Scientist: How does a binder grip a patch where arginines and an aspartate lie among greasy side chains and exposed backbone? The target is a plasmid stabilization system protein from Frankiaceae, and the binder is a nanobody.

Target: MARYTIRWVTYAEQQRDTLPSESRHDLEALLNRLINDPRRQGTYDKRTELWRTVFGYGLLTYSIEDRWVTITVLRATWIG

Starting nanobody: QVKLEESGGGLVQAGGSLRLSCAASERTLDDALMAWFRQAPGAEREFVAVIVLLLDRTYYADSVKGRFTISRDNAKVTVYLQMNNLKREDTAVYFCAVQEDWGKYSDESYYDYWGQGTQVTVSS

The two are predicted to dock like this:
């Protein structure tokens, strides 16, 4: 079982830093699941060619780069 | 591209009701947020109501809670705003908007697609 490295683009890193404190547990739990099996955690969106997954009231948008065993997070947002 | 078309606006007496409709051009909105905003003359655009389609959850501005209901048609890509017990303060242009990024639901900067608006005028 591959363990992926999570990389954050600058825009997503800024979004992560503005997430409410209540999102922290849900985001951490999601990231731990992503590193082990990123395709099981989300849904592939053919329009954007990116993966999307929910963490509580938040949404994470990511790509999977098997060649580098890397998950790139492009967006991390929270409804509230 | 999502194109939004609002309808159902008009002139109504205070205490009356109206139902606004917003039709979207694409079904790729299964996980979108669809919202209503409004803008009164001389005011900034303000949040009214939102439905989070994937979760079937709704949120409302405090000023409309208990009077307005946002809903969707199960068979269509259409969102409704039922406005009851209308007040003069509700007079505004009402805009339908969509965001796909799941940003803060009341922050208009997260909404990428907007309709042209429909006028609601509440007379005394």
């Amino acid at each position: 079982m591959a363990r992926y490295t999570i990389r954050w683009v600058t825009y997503a890193e800024q979004q992560r830093d503005t997430l409410p404190s209540e999102s922290r547990h849900d985001l951490e739990a999601l990231l731990n699941r992503l590193i082990n099996d990123p395709r099981r955690q989300g849904t592939y969106d053919k329009r954007t060619e990116l993966w999307r997954t929910v963490f509580g009231y938040g949404l994470l948008t990511y790509s999977i780069e098997d060649r580098w065993v890397t998950i790139t997070v492009l967006r991390a947002t929270w409804i509230g | 591209q999502v194109k939004l078309e609002e309808s159902g606006g008009g002139l109504v007496q205070a205490g009356g009701s109206l139902r606004l409709s917003c039709a979207a051009s694409e079904r790729t909105l299964d996980d979108a947020l669809m919202a209503w905003f409004r803008q009164a003359p001389g005011a900034e655009r303000e949040f009214v109501a939102v439905i989070v389609l994937l979760l079937d959850r709704t949120y409302y501005a405090d000023s409309v809670k208990g009077r307005f209901t946002i809903s969707r048609d199960n068979a269509k890509v259409t969102v409704y705003l039922q406005m009851n017990n209308l007040k003069r303060e509700d007079t505004a242009v009402y805009f339908c908007a969509v965001q796909e990024d799941w940003g803060k639901y009341s922050d208009e900067s997260y909404y990428d697609y907007w309709g042209q608006g429909t006028q609601v005028t509440v007379s005394s």

Colleague: It has to suit both the charged and the nonpolar parts. Numbering runs sequentially along each chain, without antibody conventions. At the start, the binder's Asp31, Glu100 and Asp101 pair with the target's Arg52, Arg47 and Arg75, respectively, while its Trp102 lies against a largely hydrophobic patch. However believable they seem, all structures and binding effects here are computed, not measured.

Scientist: What does K104D do to the starting design, our incumbent?

Colleague: Computed binding goes down. The binder's Lys104, in CDR3, only grazes the target's Trp78, Ile79 and Gly80, and with aspartate there is no reliable pose. Such light contacts don't explain the loss.

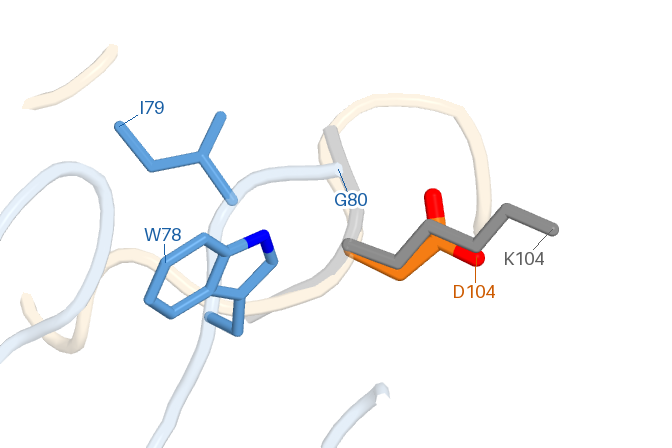
K104D laid onto the earlier pose near the target's Trp78, Ile79 and Gly80, with the old side chain gray, the new one orange and target residues blue. Only one of the repeated predictions is pictured each time, with dashes for its possible hydrogen bonds; the text goes by what most predictions agree on, which may be fewer bonds.

Scientist: And D31E+G103Q?

Colleague: That candidate is inferior by the score. In the incumbent, CDR1's Asp31 forms a salt bridge with the target's Arg52, and CDR3's Gly103 brushes target residues Thr77 to Ile79. The candidate's placement is uncertain, and either edit could be responsible.

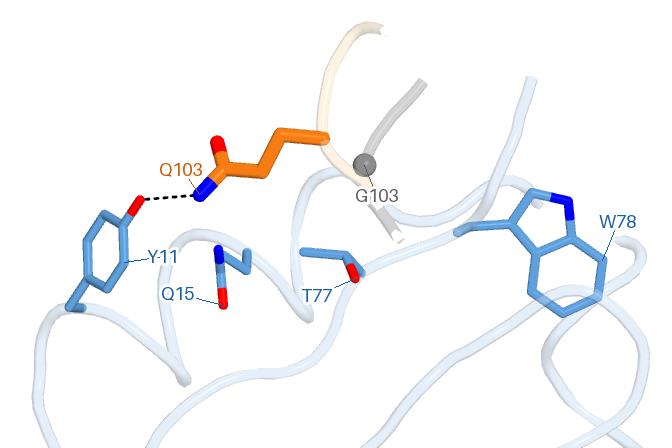
G103Q beside the target's Tyr11, Gln15, Thr77 and Trp78.

Scientist: What about D31E alone?

Colleague: It is predicted to bind more weakly, again without a trustworthy pose. Glutamate keeps the charge but adds a methylene, so the bridge to the target's Arg52 probably depends on aspartate's shorter reach.

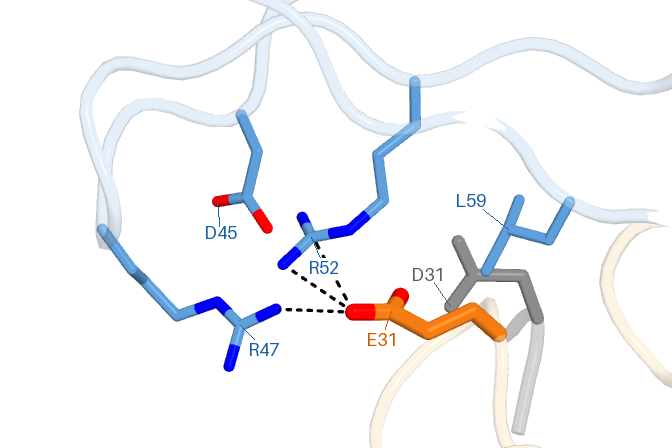
D31E with the target's Asp45, Arg47, Arg52 and Leu59.

Scientist: How does the same swap fare in CDR3, as D101E?

Colleague: Computed binding drops. The binder's Asp101 rests against the target's Arg75, pairs with its charge, and makes a backbone hydrogen bond to Thr77. The glutamate candidate cannot be placed with confidence; its extra length may upset that close arrangement.

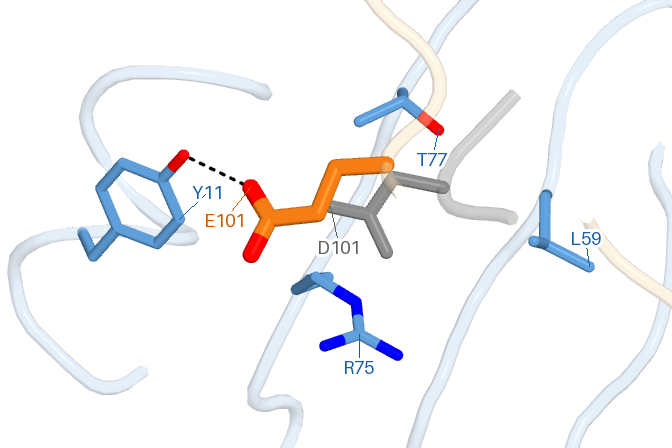
D101E near the target's Tyr11, Leu59, Arg75 and Thr77.

Scientist: What happens with G103T?

Colleague: By the score it is inferior, and no dependable pose emerges. The binder's Gly103 hardly meets the target, but glycine takes little room and allows backbone angles that a branched threonine resists. Either property might matter in this loop.

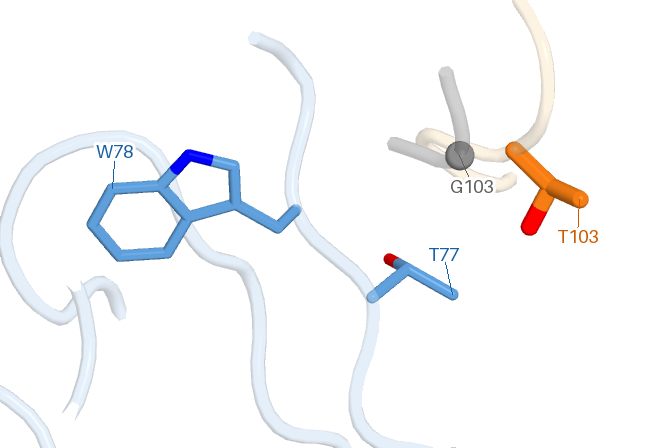
G103T next to the target's Thr77 and Trp78.

Scientist: And Y105L?

Colleague: The prediction is weaker binding. CDR3's Tyr105 lies against the target's Ile79 and Gly80 and shares a backbone-to-backbone hydrogen bond with Ile79. Leucine leaves the pose unresolved, perhaps because its short, forked shape fits this surface poorly.

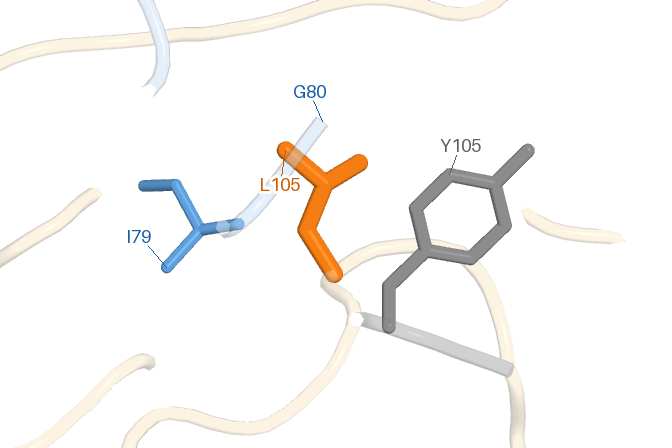
Y105L with the target's Ile79 and Gly80.

Scientist: What about Y105M?

Colleague: Computed binding goes up, making this the incumbent. The binder's Met105 keeps the backbone bond to the target's Ile79 but packs against Tyr57 instead of Ile79 and Gly80. A flexible, unbranched chain may settle where leucine and tyrosine cannot.

The pose also shifts. The binder's Asp30 gains a salt bridge to the target's Arg47, while nearing the like-charged Asp45, and its Val52 moves from Ile79 to Leu59. The binder's Arg57 loses its hydrogen bond to the target's Tyr57, and its Asp101 stops packing against Arg75.

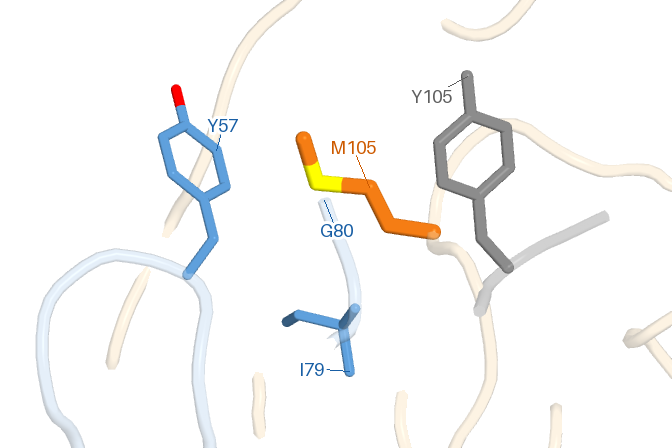
Y105M among the target's Tyr57, Ile79 and Gly80.

Scientist: With Met105 in place, what does L33I do?

Colleague: It is predicted to bind far more weakly. CDR1's Leu33 contacts the target's Ile79 in the incumbent, whereas the isoleucine candidate has no credible pose. Moving the branch closer to the backbone may spoil that fit or disturb the loop.

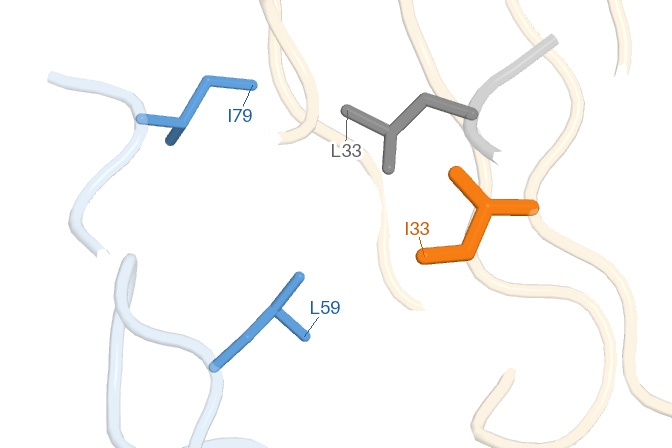
L33I near the target's Leu59 and Ile79.

Scientist: How does K104W compare?

Colleague: Computed binding falls sharply, and the pose becomes uncertain. The binder's Lys104 now rests on the target's Gly80. Since both aspartate and tryptophan do worse here, lysine's slender shape or positive charge may matter.

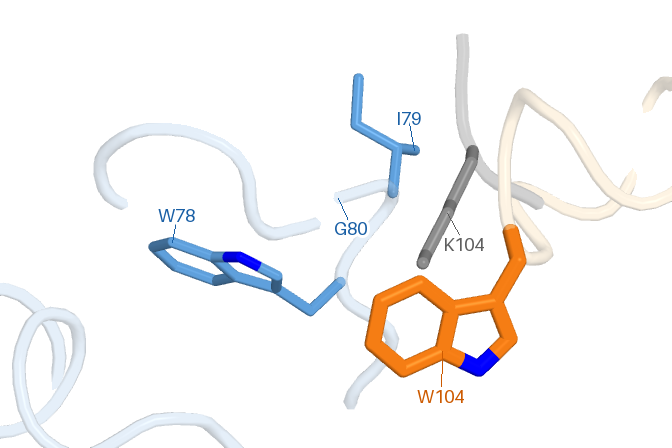
K104W beside the target's Trp78, Ile79 and Gly80.

Scientist: And Y59W, in CDR2?

Colleague: It is about level by the score, so the incumbent stays. Either ring packs against the target's Tyr57 and Ile79, but tryptophan loses tyrosine's hydrogen bond to the Gly56 backbone. The binder's Met105 gains packing on Ile79, while its Asp30 loses the bridge to Arg47. These changes may roughly cancel.

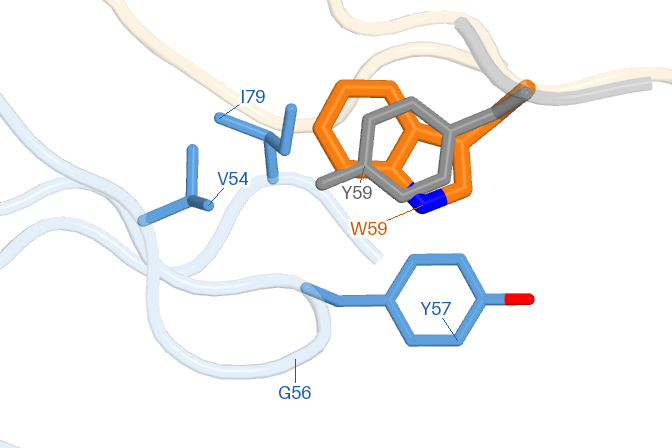
Y59W with the target's Val54, Gly56, Tyr57 and Ile79.

Scientist: What comes of R57Q?

Colleague: This candidate is predicted to bind more tightly and becomes the incumbent. Both arginine and glutamine at this CDR2 position lean on the target's Val54, so the contacts don't explain the gain. Shedding a positive charge might help against an arginine-rich face.

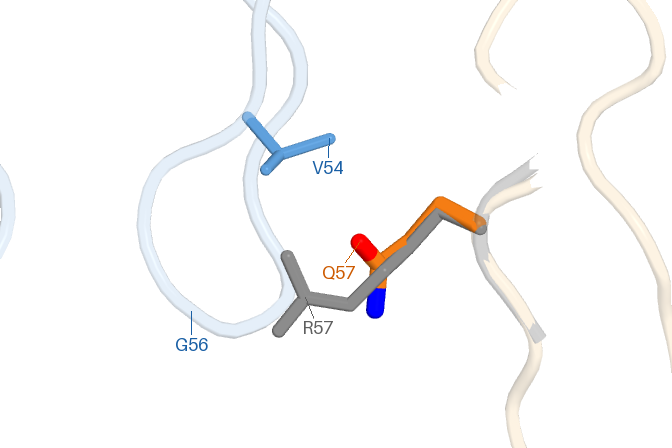
R57Q near the target's Val54 and Gly56.

Scientist: What about Q99R+Y110E on top of that?

Colleague: It is far superior by the score, and both edits carry forward. Neither CDR3 position touches the target consistently, before or after. Yet the binder's Asp31 adds a salt bridge to the target's Arg75, and its Trp102 adds packing against Leu60 and Arg75. The new opposite charges may help shape the loop, but neither edit can be credited separately.

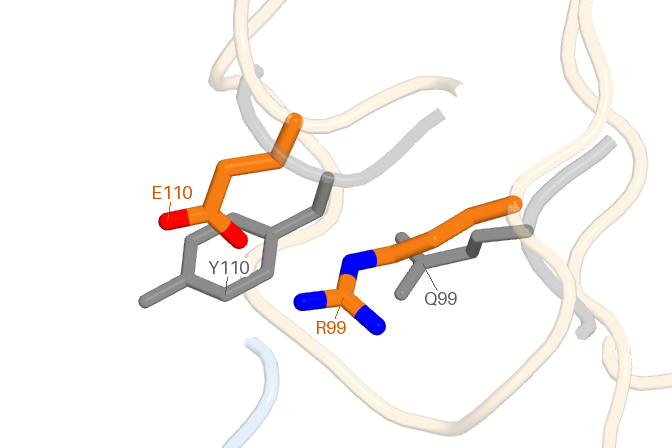
Q99R+Y110E, with no target residue close enough to be drawn.

Scientist: And E100L?

Colleague: Computed binding is essentially unchanged, and the incumbent stands. The binder's Glu100 pairs with the target's Arg47 in the starting design, but has no lasting target contact in this one. Leucine has none either, which probably explains the tolerance.

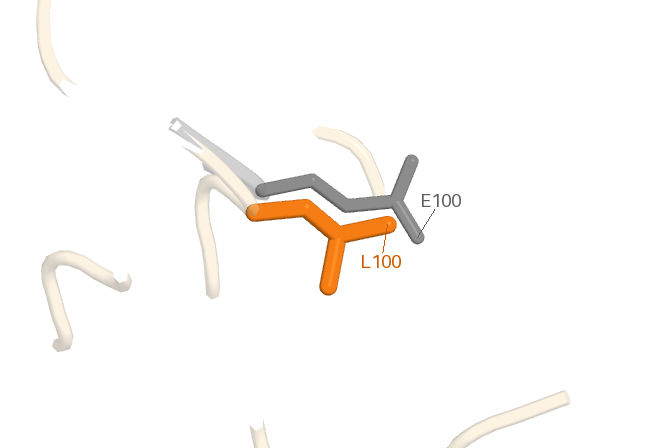
E100L, with no target residue within drawing range.

Scientist: How does D30Y fare?

Colleague: It is predicted to bind more weakly. In CDR1, tyrosine packs against the target's Asp45 and Arg47, removing aspartate's repulsion with the former but also its salt bridge with the latter. The binder's Asp31 now sits near Asp45 and loses its Arg75 bridge, while its Trp102 loses contact with Leu60 and Arg75. The acid at position 30 seems worth its awkward neighbour.

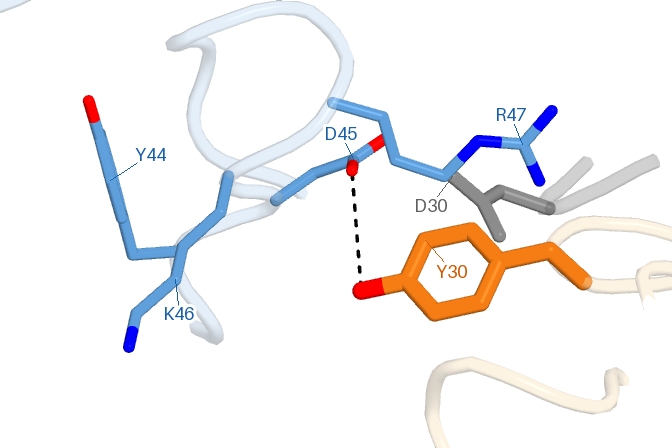
D30Y with the target's Tyr44, Asp45, Lys46 and Arg47.

Scientist: What does D31G do?

Colleague: Computed binding goes down. The binder's Asp31 bridges the target's Arg52 and Arg75, whereas glycine merely skims Arg47. The binder's Asp30 escapes the repulsion from Asp45, but its Trp102 again comes away from Leu60 and Arg75. With glutamate also inferior, position 31 appears to need both charge and the appropriate length.

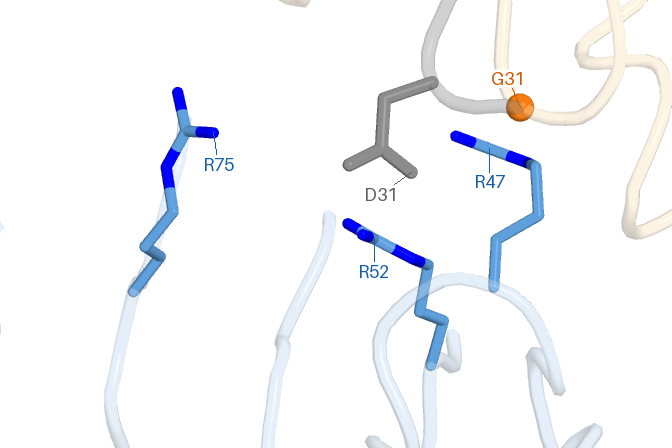
D31G near the target's Arg47, Arg52 and Arg75.

Scientist: And Q57F+W102S?

Colleague: The pair is far inferior by the score, with no convincing pose. In the incumbent, the binder's Gln57 touches the target's Val54, and its Trp102 packs against Arg52, Leu59, Leu60, Arg75 and Thr77. Serine could hardly fill the space of that broad ring, which is a plausible cause, though phenylalanine's share is unknown.

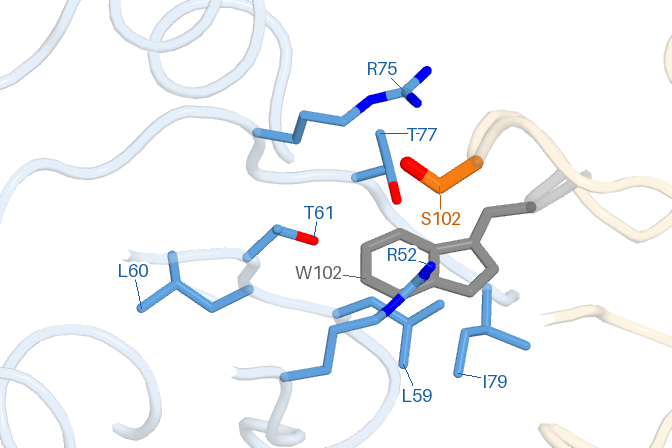
W102S among the target's Arg52, Leu59, Leu60, Thr61, Arg75, Thr77 and Ile79.

Scientist: What about L55G+S109G?

Colleague: Predicted binding is much weaker. CDR2's Leu55 sits against the target's Arg52 and Thr53, and glycine holds no stable contact there. Position 109, in CDR3, has none with either residue. The binder's Trp102 also loses its packing on Leu60. Lost leucine surface and looser loops could both contribute; the paired edits don't separate them.

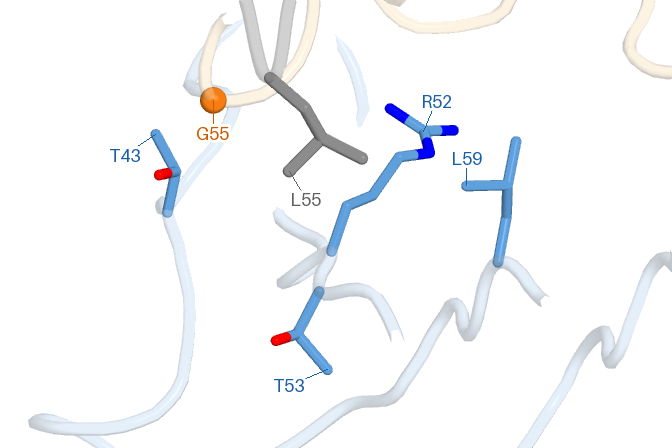
L55G with the target's Thr43, Arg52, Thr53 and Leu59.

Scientist: Which design comes out best overall?

Colleague: The one carrying R57Q+Q99R+Y105M+Y110E. It is predicted to bind far more tightly than the start, with a confidently modelled interface.

Final nanobody: QVKLEESGGGLVQAGGSLRLSCAASERTLDDALMAWFRQAPGAEREFVAVIVLLLDQTYYADSVKGRFTISRDNAKVTVYLQMNNLKREDTAVYFCAVREDWGKMSDESEYDYWGQGTQVTVSS

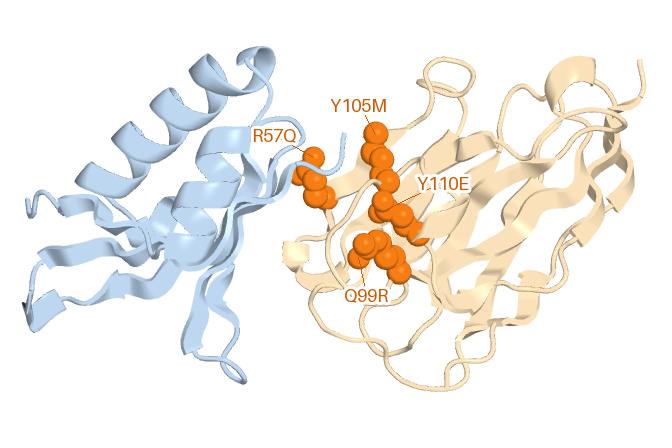
The whole final complex, with the target pale blue, the binder pale orange and side chains that differ from the start as orange spheres.

Scientist: So what does this target want from a binder?

Colleague: The predictions favor short acids facing its arginines: the binder's Asp30 at Arg47, Asp31 at Arg52 and Arg75, and Asp101 at Arg75. Alongside them, they favor broad nonpolar packing, with the binder's Trp102 over the patch around the target's Leu59 and Leu60. CDR2's Val52, Leu54 and Leu55 extend that packing, although their individual worth is not isolated.

Around the target's Tyr57 and Ile79, the preference is for flexible methionine at binder position 105, leucine at 33, and tyrosine or tryptophan at 59. Glutamine is favored over arginine at binder position 57. The binder's Arg99 and Glu110 are favored together, apparently acting indirectly, while position 100 tolerates leucine.

The predictions argue against lengthening the binder's Asp31 or Asp101, removing the acid at 30 or 31, putting threonine at 103, or replacing Lys104 with aspartate or tryptophan. Stripping away Trp102 or Leu55 also looks risky, though that evidence comes only from paired edits.